The target is a bacterial YkgJ family cysteine cluster protein.

Target sequence: MFNKHSAKSGRKQAKRQKDEKREKNPCEKCIPAKCCMYFSIEIDEPEDEGDYDDLLWIIAHKDVEIYVNDDKWYLMVQTPCRFYDPVRGCLIYPRRPRICREHRLEECEFDEDYGFDLHFHSFEELDRYIRNNT

Starting nanobody, numbered sequentially along the chain: EVQLVESGGGQVETGGSLRLSCQASGSIYSPVYMAWFRQRPGKEREFVATIIGSGGTITYGSSVKGRFTISRDNAKSTVYLQMNSLKPEDTAVYYCYALLGFRDSWGQGTQVTVSS

Predicted complex (target, then binder):
Amino acid sequence: MFNKHSAKSGRKQAKRQKDEKREKNPCEKCIPAKCCMYFSIEIDEPEDEGDYDDLLWIIAHKDVEIYVNDDKWYLMVQTPCRFYDPVRGCLIYPRRPRICREHRLEECEFDEDYGFDLHFHSFEELDRYIRNNT
Amino acid sequence: EVQLVESGGGQVETGGSLRLSCQASGSIYSPVYMAWFRQRPGKEREFVATIIGSGGTITYGSSVKGRFTISRDNAKSTVYLQMNSLKPEDTAVYYCYALLGFRDSWGQGTQVTVSS
Repeated sequence: MFNKHSAKSGRKQAKRQKDEKREKNPCEKCIPAKCCMYFSIEIDEPEDEGDYDDLLWIIAHKDVEIYVNDDKWYLMVQTPCRFYDPVRGCLIYPRRPRICREHRLEECEFDEDYGFDLHFHSFEELDRYIRNNT
Repeated sequence: EVQLVESGGGQVETGGSLRLSCQASGSIYSPVYMAWFRQRPGKEREFVATIIGSGGTITYGSSVKGRFTISRDNAKSTVYLQMNSLKPEDTAVYYCYALLGFRDSWGQGTQVTVSS
């Protein structure tokens, strides 16, 4: 799954005008480069106590968060991309993986309107949610 | 919610030193990205230094490399900027930035003035 806002719309590449042809390395201007500091993976929605317990085990680990967007559940790992350079941007820009090539600059700057349905930053937050909703 | 508070700004002569501090409050996690930016008079905000990831990878802007040192104390949720060999061109409002999960925060800024 692509980043938190574009997972369902990863095929938007064709709607861009000729930005690709003028694009030198827009990641050089994306400071701070939020999308290079994490990745997310869609996970199954928890349905029973065992599923929630598994999520508690996962979020007990550092640098892991869980969020829900458009009724889909995601595991997020906070980890910087090894090819990101704060001065030069993406060091492998012409050879970026497909998910990065389809990502637009506006999406890299992360929308300030933080519209996740749910977001758990910690074990305690998820545990509290489970207790309040079970 | 993370709030960032900068301190340590002030006025100093060319060649002098200052140490900026930025303390994060309301957070129990180490931000994945902590950085200093600055805005010189009449200019856009520009990158100064960053410390990224749990391994603490550090990068400097070319105009400050060799003169400035970024560091952090994870136990105090604080990032520092040691500024040595200051020049009048370093006069700016210095801003702390942190990215924690999907949420970012900017500090209020602290003025640094380097006199001739």

Every structure and binding outcome described here is a computational prediction, not a measurement.

## Mutant 1: G101V

G101V: a much worse predicted binder than the starting design. The binder's G101, in CDR3, makes a backbone hydrogen bond to target Q78, whereas the valine mutant cannot be placed reliably on the target. The loop may need glycine's small size or backbone freedom. G101 stays.

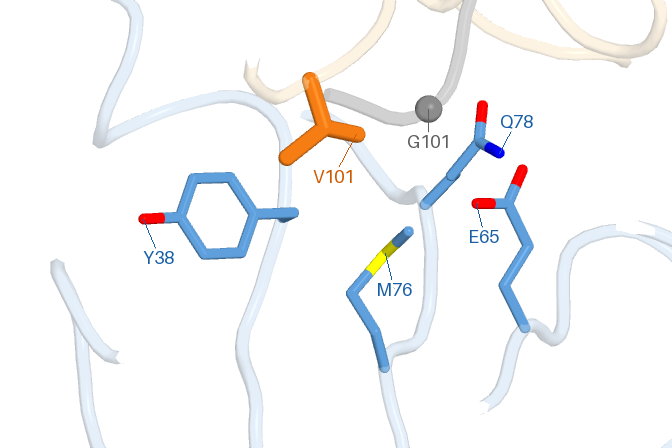
G101V near target Y38, E65, M76 and Q78, with the old side chain gray, the new one orange and target residues blue. Only one of the repeated predictions is pictured each time, with dashes for its possible hydrogen bonds; a bond that most other predictions lack is treated as absent in the text.

## Mutant 2: Y97D

The Y97D variant is predicted to associate less readily than the starting design. Y97, at the base of CDR3, rests against target P32. With aspartate, the binding position becomes uncertain. A short, charged side chain is probably a poor replacement for a ring against proline, and Y97 is kept.

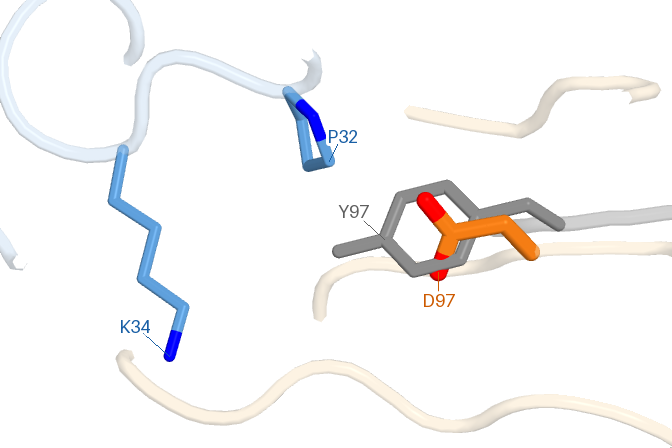
Y97D beside target P32 and K34.

## Mutant 3: Y29N

With Y29N, binding is expected to increase over the starting design. The CDR1 tyrosine lies against target S122, while asparagine only grazes target H121. These contacts do not explain the gain, though the bulky ring is evidently dispensable. This becomes the best design so far.

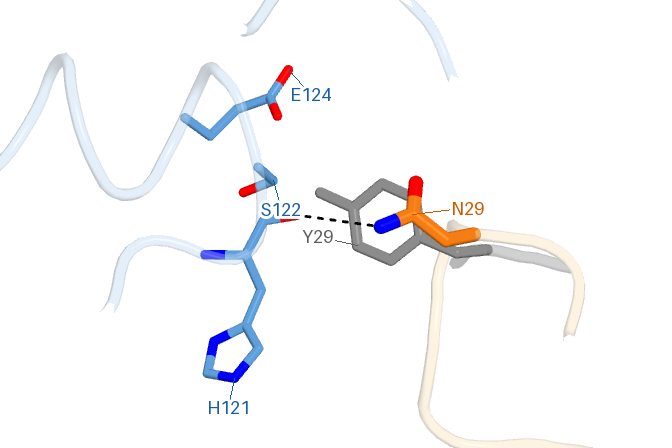
Y29N near target H121, S122 and E124.

## Mutant 4: T59N

T59N likely makes a looser binder than the best design so far. Both side chains at this CDR2 position touch target P86, and asparagine adds a hydrogen bond to target D85. That bond may not repay the cost of shedding water from the amide. T59 stays.

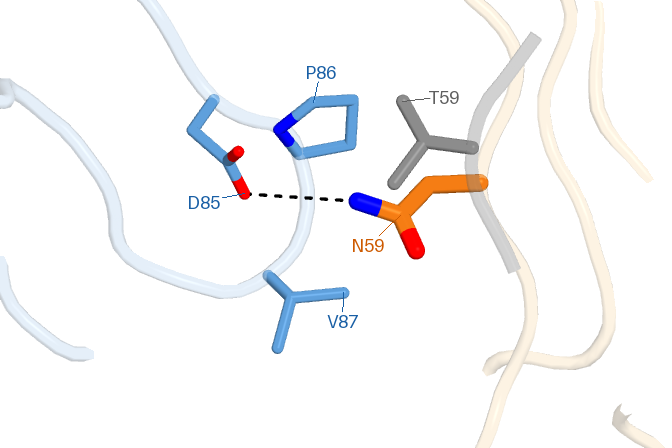
T59N with target D85, P86 and V87.

## Mutant 5: L100V

The L100V variant's predicted affinity is higher than that of the best design so far. Leucine and valine alike only brush target Q78 from CDR3. Elsewhere, binder N29 gains a hydrogen bond to the backbone of target D63, so the benefit may come indirectly from how the loops settle. L100V is carried forward with Y29N.

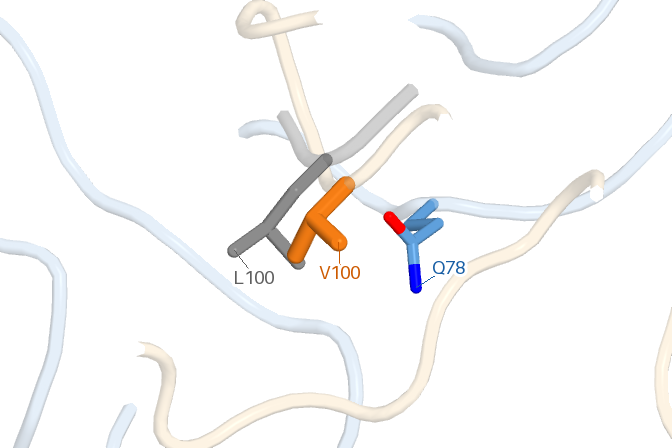
L100V next to target Q78.

## Mutant 6: Y33F/M34Y

With Y33F/M34Y in place, predicted binding rises. In CDR1, F33 keeps the tyrosine's contacts with target P32 and M37 and also reaches I31, a nonpolar patch that plausibly suits a ring without a hydroxyl. Binder position 34 has no lasting target contact as either residue. Neither substitution is tested alone, so the credit cannot be divided. Both join the best design so far.

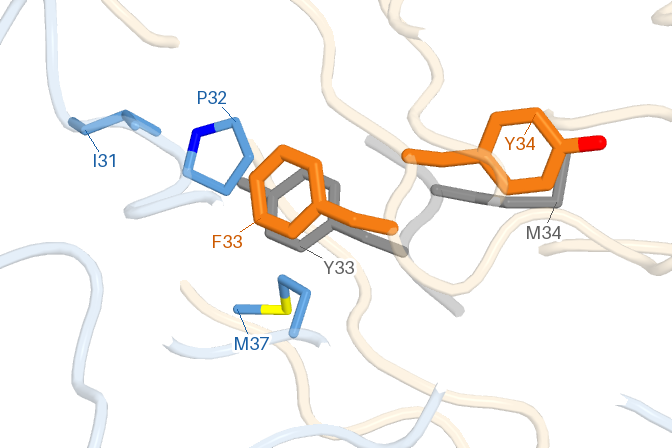
Y33F/M34Y with target I31, P32 and M37.

## Mutant 7: V32N

V32N: a much worse predicted binder. V32, in CDR1, nestles against target M37, Q78 and P80. Asparagine still meets Q78 and hydrogen-bonds to the M37 backbone, but loses P80, while binder I52 loses M37. A polar group seems to disrupt this largely hydrophobic cluster. V32 is retained.

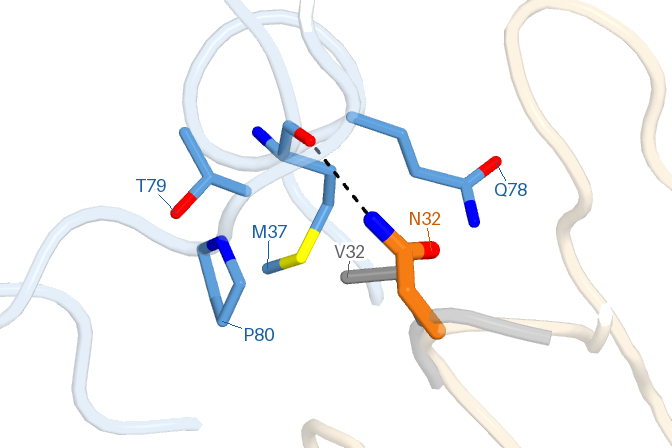
V32N among target M37, Q78, T79 and P80.

## Mutant 8: I52L/F102L

The I52L/F102L variant is predicted to associate far less readily than the best design so far. In CDR2, L52 keeps target M37, P80 and Y84 but gives up P86. In CDR3, F102 spans target Y38, Y67, M76, F116 and H119, of which leucine reaches only Y38 and F116. Binder F33 also loses target I31. Leucine probably underfills the aromatic pocket, but either substitution could contribute, and both are dropped.

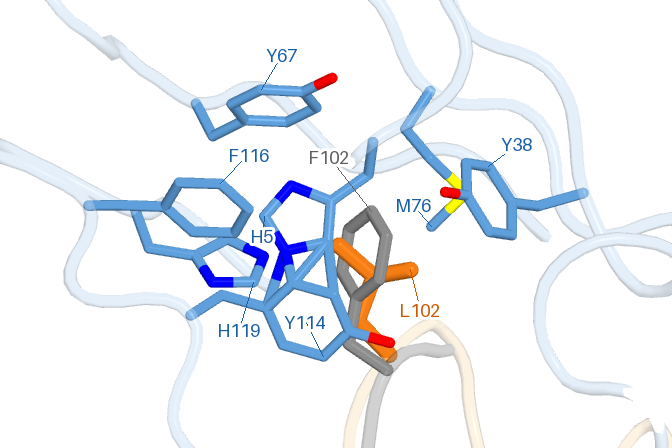
F102L with target residues including Y38, Y67, M76, F116 and H119.

## Mutant 9: G101K

With G101K, binding is expected to decrease sharply. Lysine preserves the backbone hydrogen bond to target Q78, lies along E65, M76 and Q78, and forms a salt bridge with E65. However, binder N29 loses its bond to target D63. Together with the valine result, this suggests that glycine's compactness or flexibility matters more than added contacts. G101 stays.

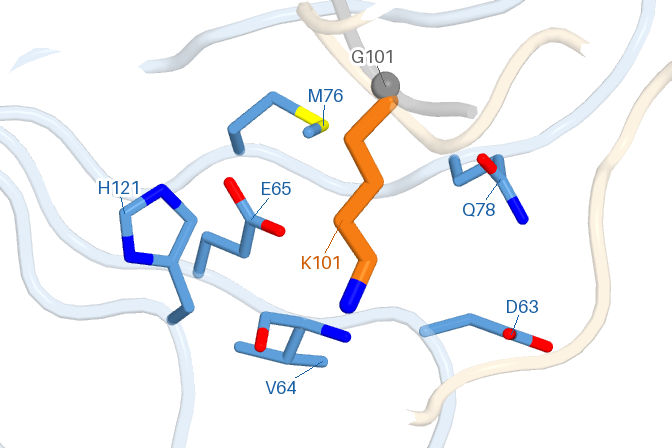
G101K with target residues including D63, E65, M76 and Q78.

## Mutant 10: D104L

D104L likely makes a far looser binder. D104, in CDR3, forms a salt bridge with target K34. Leucine touches K34 and P32, and binder F102 gains a backbone hydrogen bond to K34, but the charge pair is gone. That loss is the likeliest cause, and D104 is kept.

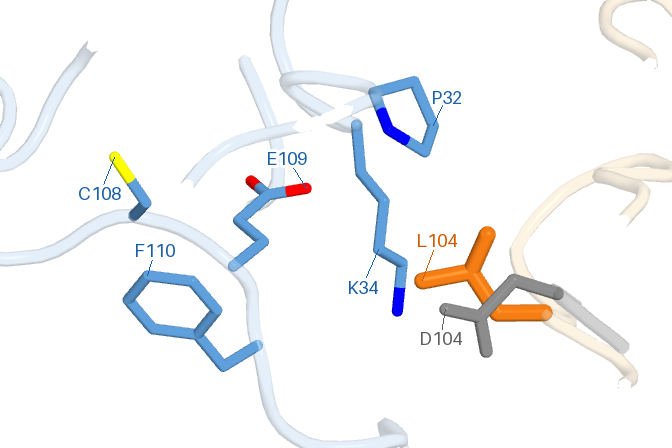
D104L near target P32, K34 and F110.

## Mutant 11: S30N

The S30N variant's predicted affinity is about the same as that of the best design so far. Either residue at this CDR1 position hydrogen-bonds to target Q78 through its own backbone, which may be why the side chain makes little difference. S30 remains.

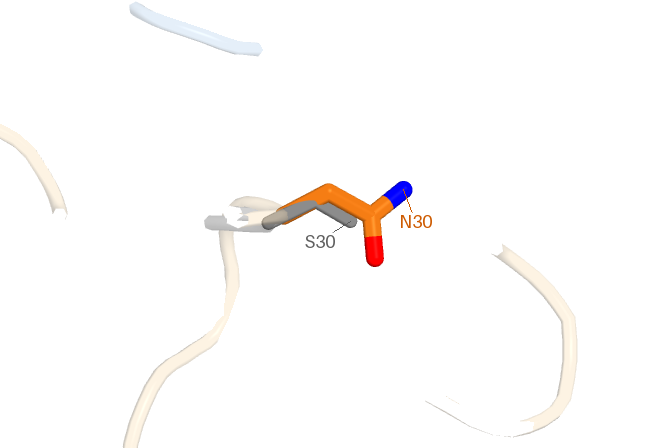
S30N, with no target residue close enough to be drawn.

## Mutant 12: G53R

With G53R in place, predicted binding falls. The CDR2 glycine just skims target P80. Arginine makes a salt bridge with target D63 and a hydrogen bond to the Q78 backbone, so the contacts do not account for the decline. Restraining a long side chain or losing glycine's flexibility may offset them. G53 stays.

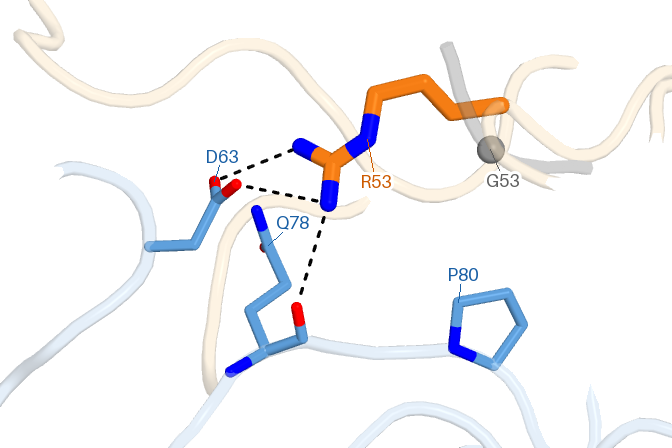
G53R with target D63, Q78 and P80.

## Mutant 13: V32I/F33P

V32I/F33P: a much worse predicted binder. Binder V32 and F33 together cover target I31, P32, M37, Q78 and P80, and the mutant has no dependable modelled placement. Proline removes the aromatic ring and constrains the CDR1 backbone, while isoleucine adds bulk. Either could be responsible, and neither is kept.

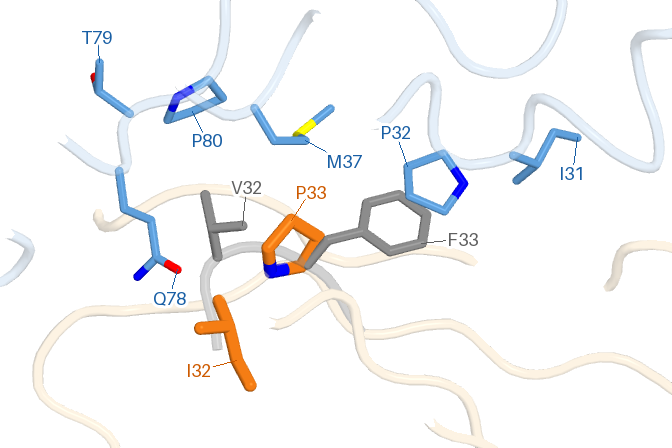
V32I/F33P laid onto the earlier design's pose, near target I31, P32, M37, Q78 and P80.

## Mutant 14: T50F

The T50F variant is predicted to associate far less readily than the best design so far. Phenylalanine keeps this CDR2 position's contact with target P86, but binder F33 loses target I31 and framework F47 loses target V87. The large ring probably crowds its neighbors out of place. T50 is retained.

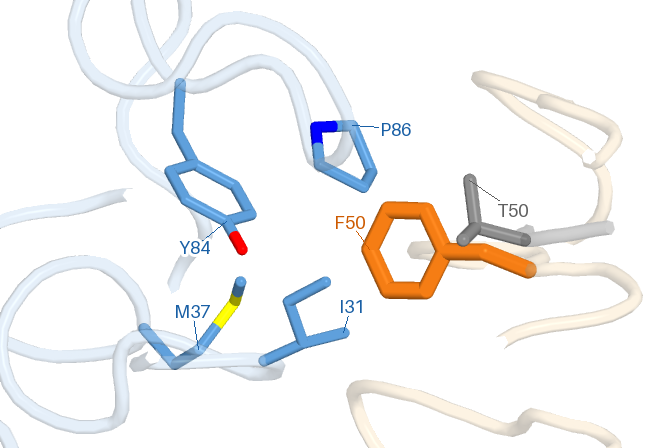
T50F with target I31, M37, Y84 and P86.

## Mutant 15: V32E

With V32E, binding is expected to decrease steeply. Glutamate still touches target M37 and Q78, and both it and binder N29 gain hydrogen bonds to Q78. As with asparagine, though, the contact with target P80 disappears and binder I52 loses target M37. This again points to a site that prefers a nonpolar side chain. V32 stays.

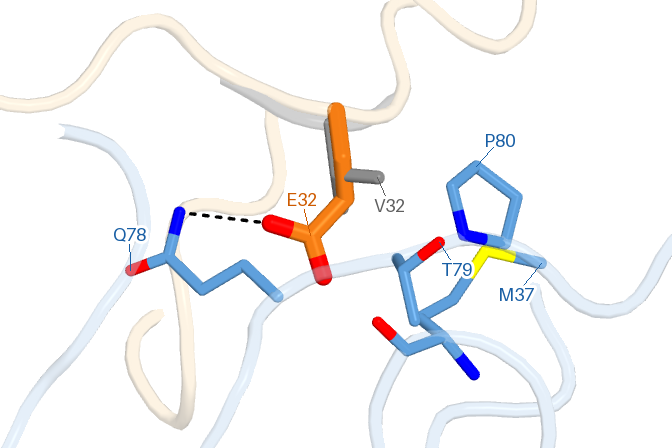
V32E among target M37, Q78, T79 and P80.

## The resulting design

The best design overall is mutant 6, carrying Y29N/Y33F/M34Y/L100V. It is predicted to bind far better than the starting nanobody, with a confidently modelled interface.

Final sequence: EVQLVESGGGQVETGGSLRLSCQASGSINSPVFYAWFRQRPGKEREFVATIIGSGGTITYGSSVKGRFTISRDNAKSTVYLQMNSLKPEDTAVYYCYALVGFRDSWGQGTQVTVSS

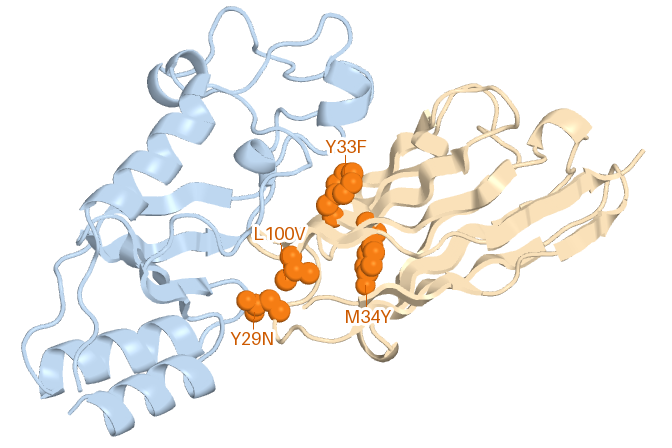
The whole final complex, with the target pale blue, the binder pale orange and side chains that differ from the start as orange spheres.

## What this target wants

The predictions favor closely fitted, mostly nonpolar side chains over target I31, P32, M37, P80 and P86. The binder supplies compact V32, branched I52 and L99, rings at F33, F37, F47 and Y97, and small threonines at 50 and 59. Binder F102 fills the pocket of target Y38, Y67, M76, F116 and H119, where an aromatic ring appears preferable, though it was changed only alongside I52.

The favored polar anchors are binder D104 against target K34, backbone hydrogen bonds from binder S30 and G101 to target Q78, and binder N29 reaching the backbone of target D63. The models also prefer glycine at binder positions 53 and 101, valine over leucine at 100, and F33/Y34 as a pair. Position 30 accepts serine or asparagine.

They disfavor polar residues at binder position 32, aspartate at 97, a bulky ring at 50 and loss of the charge at 104. New hydrogen bonds or salt bridges at 32, 53, 59 and 101 all come with weaker predicted binding, so preserving the existing fit appears to matter more than adding polar contacts.